# Side-chain swaps in a nanobody designed against a hydrogenase maturation protease

The target was a hydrogenase maturation protease from Alphaproteobacteria. The site addressed by the nanobody (VHH) binder was a helical surface where nonpolar side chains lay among arginines and acidic residues. Every structure described here was predicted, and every statement about binding was inferred from those models without any measurement.

Target sequence: MPVLCHSRAGTDAADRDAGGRRGHGHCHRNPALTARILILGIGNPGRGDDGLGPAAAAAIARMALPSVTTSDPYQLAIEDAADIAEHDVIWFVDATMSGIDPYTVDEIHPATEIGFTSHVLSPHAVLGIARDYFSRTHRAFLLAIRGYNFAFSEALTPQAAENLADALAMLTRRLRDTGTEP

Starting nanobody sequence: QVQLQESGGGLVQAGGSLRLSCAASGRTDRLEITGWFRQAPGKEREFVAAISSDGSTTKYVDSVKGRFTISRDNSKNTVYLEMNSLKPEDTAVYYCGATVLDTDNYDDEELYNYWGQGTQVTVSS

Here is the predicted structure of the unmutated complex.
């Protein structure tokens, strides 16, 4: 949750600027200084490494980071656009069968056109719905974590679990930085 | 991959002291927190103490405050638990755990990514 604090963001410089008391005593930080972050961990936990997205969301949720909300949809749907529209920064976390170990991060943008011929929406499509129907655009990222086995299993493969650990180390650092700056 | 190896357990009389070691190997550069948990027979595993990777933050369960000290030696990738004034209630298998998550929830075992095999501490009366 964005924090409105009186020149507090762990910095004396902000205190002086707000204080001008040099010297102002207190000010509210604008909510825009603390980004509201949504983590969408996409995938099916019953399909082996397709559980990487939900596992990432679960780990982040347990950290109880301020201003961070998590969701673990099996697949993206139109209602996710409404959730997206209530946040400032969006992270889509998903498994990939291909690509570079351990994971990749790409900044992504809304789709140019939105087709509703499929019941499964891409991250780009959901962002497009947020743009077109909720008048919101976002900084959005796709964290694709490399997986290896997508058969029926509730367990991640050992290497997928290591890729998840690498991705979580990176993501939690990014979330702490983003949470203190819009 | 990270491997954790505990050592230093044993039998000690009440009031005695013991030092546990947790040596980490592998991809230790991404570890943010290392901690100790313990499990007495028939009980759930419980948090004991944890230390941040840079050593700046420590946390203890109330029942060991003042008696146990957690520390680290980064040149050896080793975390220590110095246990003093031991009581029979401290008898348990002690597990070293570590997490890659930069979290304030040091006592939540579900956040720990890696675990050792445990070392037995037995405190006789």

Residues are numbered sequentially along each chain, not by an antibody scheme. The nonpolar part of the target site included Ala59, Met63, Ala165, Leu168 and Ala169, and its charged residues were Arg62, Glu162, Asp166, Arg173 and Arg176. The starting binder met this surface mainly through its CDR3 loop, with CDR1 adding salt bridges. Each variant was made from, and compared with, the best design up to that point, called the parent.

## T103I

The CDR3 swap T103I was predicted to boost binding. Binder Thr103 had rested against target Met63, and Ile103 kept that partner. Elsewhere, binder Leu111 gained a contact with target Ala59, while binder Arg30 lost a hydrogen bond to the backbone of target Glu162. Isoleucine is β-branched like threonine but larger and wholly nonpolar, which probably suited the methionine better. This variant became the parent.

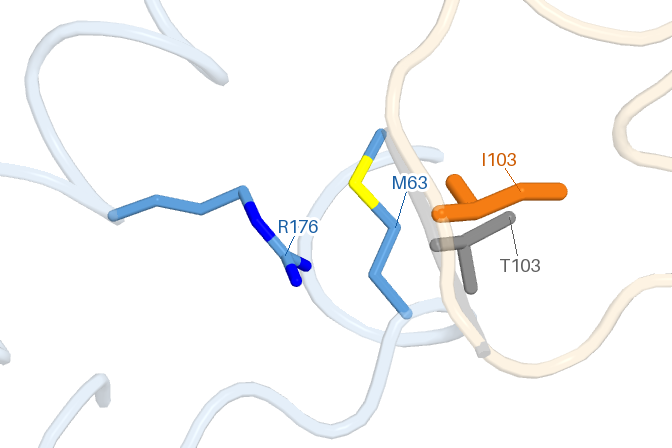
The T103I swap near target Met63 and Arg176, with the old side chain in gray, the new one in orange and target residues in blue. Throughout, dashed lines are the polar contacts of just the one model drawn; the description keeps to bonds found in a majority of the models.

## Y114H

With Y114H in CDR3, the nanobody was predicted to bind far more weakly. In the parent, Tyr114 lay against target Glu162 and also hydrogen-bonded to it. The variant could not be placed reliably on the target, so the contacts of His114 were unknown. The shorter histidine may have been unable to match both the reach of the tyrosine hydroxyl and the packing of its ring.

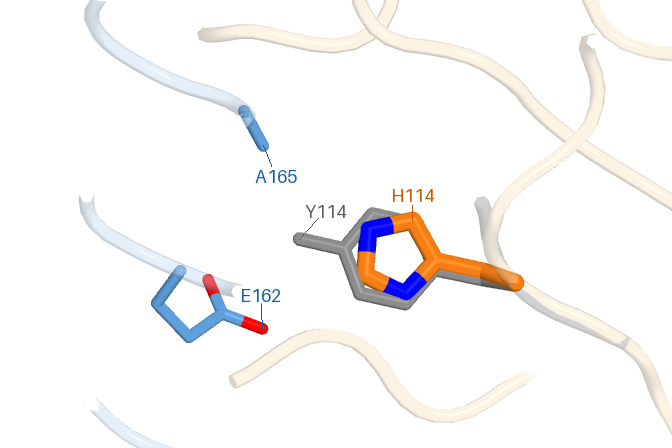
Y114H beside target Glu162 and Ala165, with the variant superimposed on the parent's pose.

## D104N/Y114H

Combining the CDR3 swaps D104N and Y114H was predicted to diminish binding greatly. The parent's Asp104 formed a salt bridge with target Arg176, which neutral asparagine cannot do, and its Tyr114 engaged target Glu162. No dependable binding arrangement emerged for the variant. Because Y114H alone had already caused a large predicted loss, the pair revealed little about D104N.

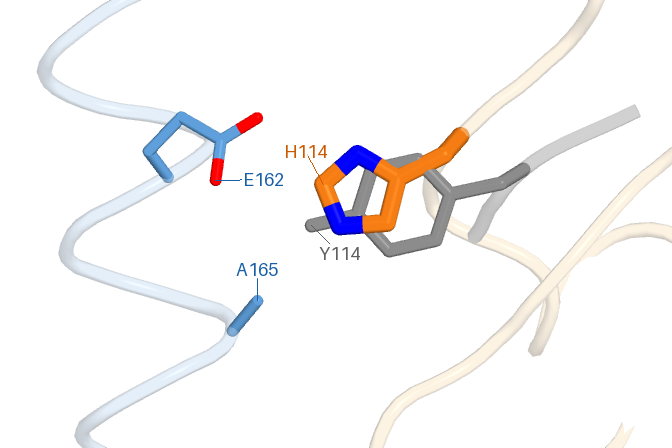
The Y114H swap of this pair, shown with target Glu162 and Ala165.

## V100D

The V100D variant was predicted to bind much more weakly than the parent. Binder Val100, in CDR3, had covered target Ala165 and Ala169, whereas the model with Asp100 was too uncertain to assign contacts. Alanine methyl groups offer a carboxylate neither a countercharge nor a hydrogen bond, so the swap probably forced a charge into a spot where shedding water was costly.

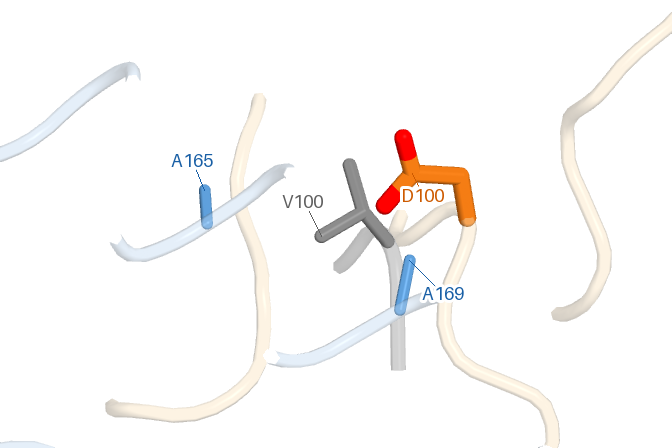
V100D next to target Ala165 and Ala169.

## N105L

N105L, also in CDR3, was predicted to diminish binding sharply. Binder Asn105 had hydrogen-bonded to the backbone of target Arg62, and with leucine there the nanobody found no convincing position. Leucine is close to asparagine in size, but its side chain cannot form hydrogen bonds. This suggested that the polar amide mattered more than filling the space.

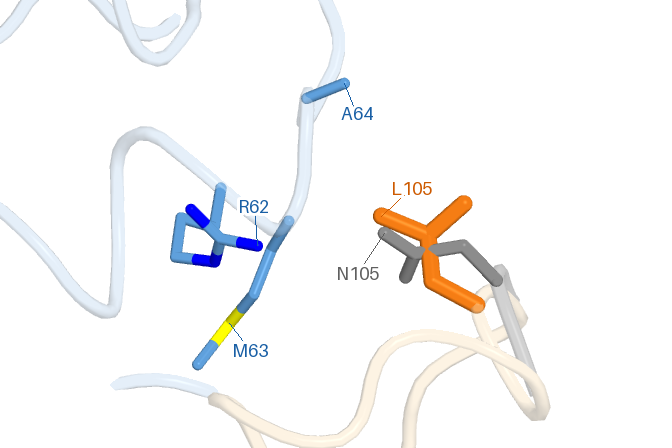
N105L alongside target Arg62, Met63 and Ala64.

## D102I

A nanobody carrying the CDR3 swap D102I was predicted to bind more weakly. Binder Asp102 had held target Arg176 through both a salt bridge and a backbone hydrogen bond. Ile102 preserved the backbone bond but had no charge to pair with the arginine. The missing salt bridge was the likeliest cause, and the parent retained its aspartate.

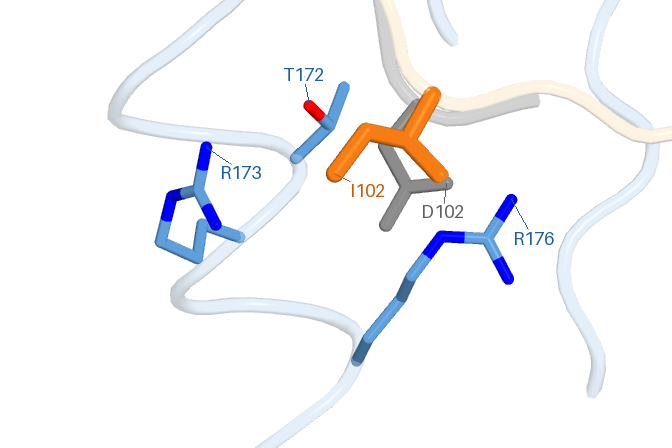
D102I with target Thr172, Arg173 and Arg176.

## N105Y/Y114N

Together, N105Y and Y114N were predicted to diminish binding severely. These CDR3 positions had bonded to the backbone of target Arg62 and to target Glu162, respectively, and the variant gave no trustworthy complex. Tyrosine may have been too bulky at 105, and asparagine too short at 114. Neither swap was tested alone, so their shares of the loss could not be separated.

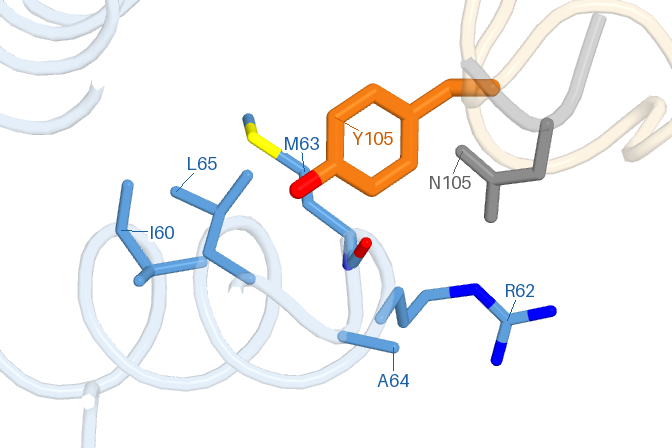
N105Y overlaid on the parent's pose, among target Ile60, Arg62, Met63, Ala64 and Leu65.

## L31I/N113Q

The L31I/N113Q variant was predicted to bind more tightly. Binder residue 31, in CDR1, had no consistent contact with the target as either leucine or isoleucine. In CDR3, Asn113 only grazed target Ala165, as did the longer Gln113. The contacts therefore did not explain the gain, and neither swap could be credited individually. Both were carried forward, joining T103I in the new parent.

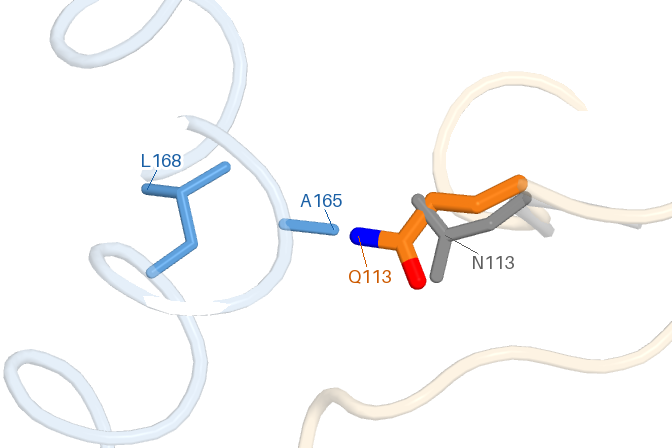
N113Q near target Ala165 and Leu168.

## I103T

Restoring threonine through I103T was predicted to diminish binding. Either side chain at this CDR3 position touched target Met63, but with threonine the contact between binder Leu111 and target Ala59 disappeared. That same contact had appeared with T103I, suggesting that isoleucine helped seat another part of the loop as well as meeting the methionine. Ile103 stayed in the parent.

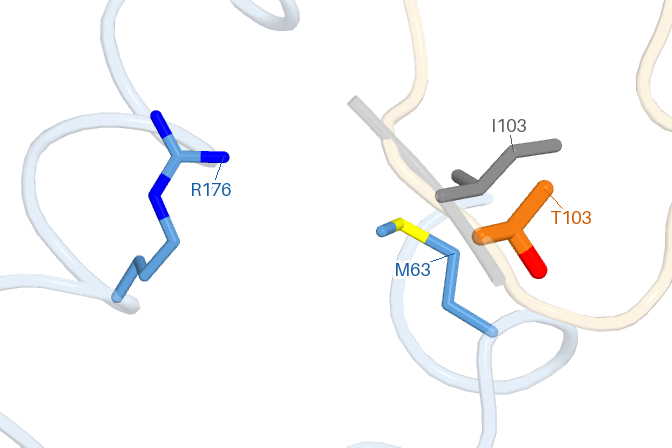
I103T beside target Met63 and Arg176.

## Y106W

With the CDR3 swap Y106W, the nanobody was predicted to bind more tightly. Neither Tyr106 nor Trp106 made a persistent contact with the target, so the interface offered no direct explanation. The larger ring might have influenced the shape of the loop, although this was conjecture. The variant became the parent.

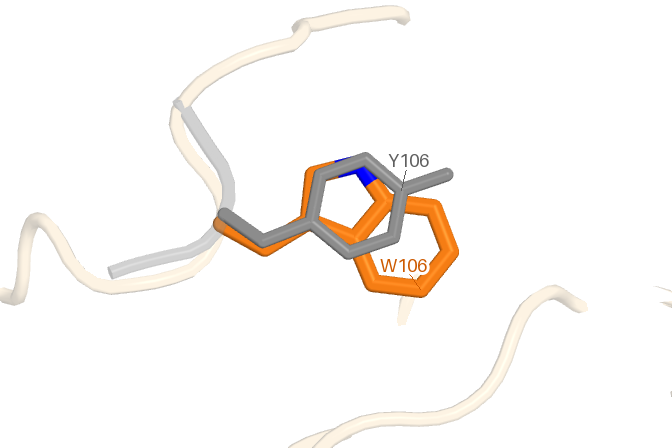
Y106W on the binder, with no target residue near enough to be drawn.

## D104E/Y114I

The double CDR3 swap D104E/Y114I was predicted to diminish binding by a wide margin. The parent paired Asp104 with target Arg176 and Tyr114 with target Glu162, but the variant's placement was too doubtful to read contacts from. Glutamate kept the negative charge on a longer side chain, whereas isoleucine removed both the ring and the hydroxyl. Given the result for Y114H, loss of the tyrosine was the more plausible cause, though D104E could have contributed.

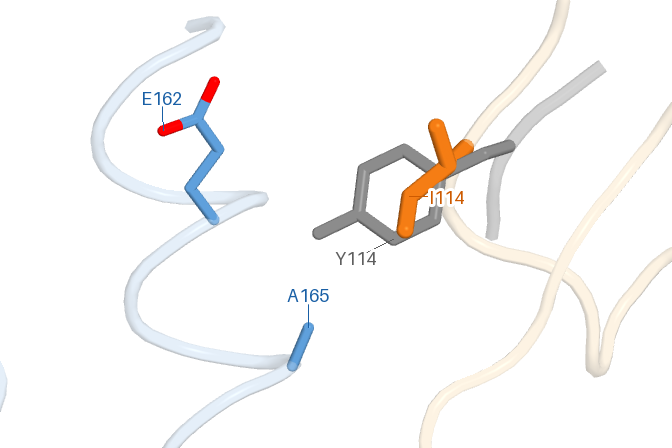
Y114I with target Glu162 and Ala165.

## R30H/E110Q

The variant bearing R30H/E110Q was predicted to bind far more weakly. Binder Arg30, in CDR1, had formed a salt bridge with target Asp166, and binder Glu110, in CDR3, had lain against target Arg62. No reliable complex was obtained after the swaps. Histidine is shorter than arginine and mostly uncharged, and glutamine is neutral, so either change may have eroded the charge match with the target.

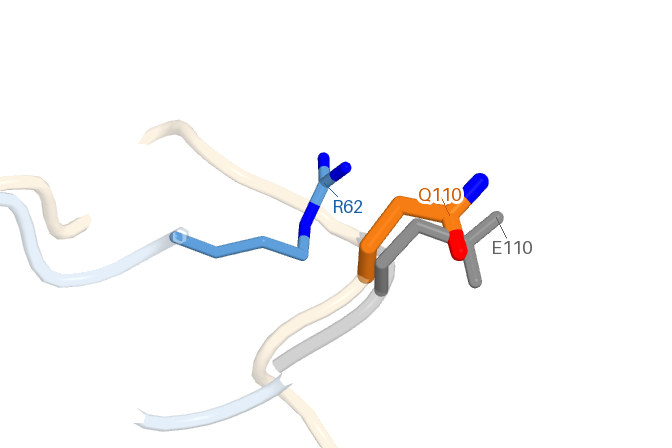
E110Q next to target Arg62.

## E32D/N105E

E32D/N105E was predicted to diminish binding heavily. In the parent, Glu32 of CDR1 made a salt bridge with target Arg173, while Asn105 of CDR3 bonded to the backbone of target Arg62. How the variant sat on the target remained unresolved. Aspartate may have fallen short of the arginine, and a charged glutamate cannot donate a hydrogen bond as an amide can. Either swap, or both, could have been responsible.

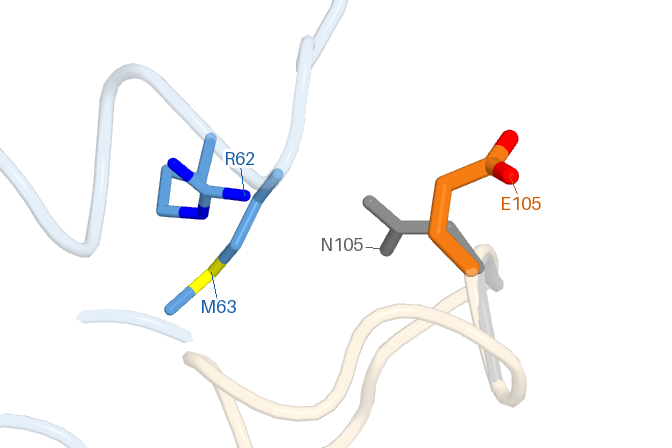
N105E near target Arg62 and Met63, with the variant placed in the parent's pose.

## I103T

Applied to the parent that now contained Trp106, I103T was predicted to diminish binding greatly. Thr103 still met target Met63, and binder Leu111 again lost its contact with target Ala59. Binder Asn105 gained a hydrogen bond to the backbone of target Met63, but this apparently did not compensate. The contacts did not show why the penalty was larger than before. Isoleucine was retained.

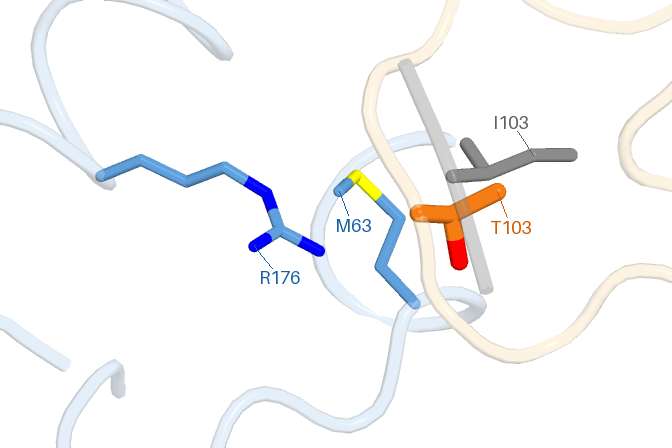
I103T shown with target Met63 and Arg176.

## L111W

After the CDR3 swap L111W, the nanobody was predicted to bind much more weakly. Binder Leu111 had nestled among target Ala59, Arg62 and Met63, and no credible docked arrangement was found with Trp111. Tryptophan is also hydrophobic, so size and shape were the probable difficulty: its broad, rigid ring may not have fitted where leucine did. The parent was left unchanged.

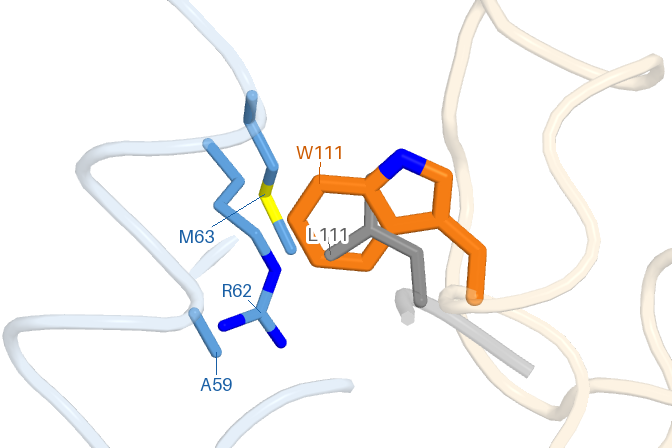
L111W among target Ala59, Arg62 and Met63.

## The resulting design and the target's preferences

The best design overall carried L31I/T103I/Y106W/N113Q. It was predicted to bind far more tightly than the starting nanobody, and its interface was modelled with moderate confidence.

Final nanobody sequence: QVQLQESGGGLVQAGGSLRLSCAASGRTDRIEITGWFRQAPGKEREFVAAISSDGSTTKYVDSVKGRFTISRDNSKNTVYLEMNSLKPEDTAVYYCGATVLDIDNWDDEELYQYWGQGTQVTVSS

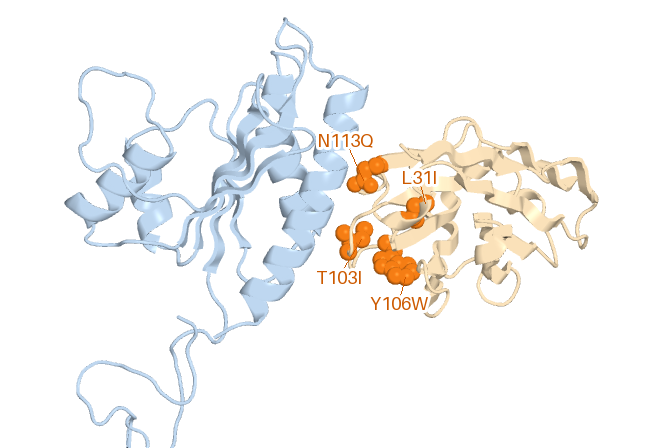
The whole final complex, with the target in pale blue, the binder in pale orange and the side chains that differ from the start as orange spheres.

The predictions favored aliphatic binder side chains over the nonpolar part of the site. In the final model, Val100 lay on target Ala165, Leu101 on Met63 and Leu168, Ile103 on Met63, and Leu111 on Ala59, Arg62 and Met63. Isoleucine was preferred to threonine at 103 in every comparison. Trp106 and the Ile31/Gln113 pair were also favored, for unclear reasons, although Gln113 did rest against target Ala165 in the final model.

Around these contacts, the favored design met the target's charges with opposite ones. Binder Arg27 and Arg30 paired with target Asp166, Glu32 with Arg173, Asp102 and Asp104 with Arg176, and Asp108 with Arg62, against which binder Glu110 also lay. Of these, only Asp102 was tested on its own. Two neutral hydrogen-bonding residues appeared especially sensitive: binder Asn105 at the backbone of target Arg62, and binder Tyr114 at target Glu162. Every variant that replaced either was predicted to bind far more weakly.

The predictions thus favored keeping an amide at binder position 105, a tyrosine at 114, an acid at 102 and medium-sized nonpolar side chains at 100, 103 and 111. They argued against placing a charge at 100, enlarging 111 to a bulky aromatic, or removing the charges that face oppositely charged target residues.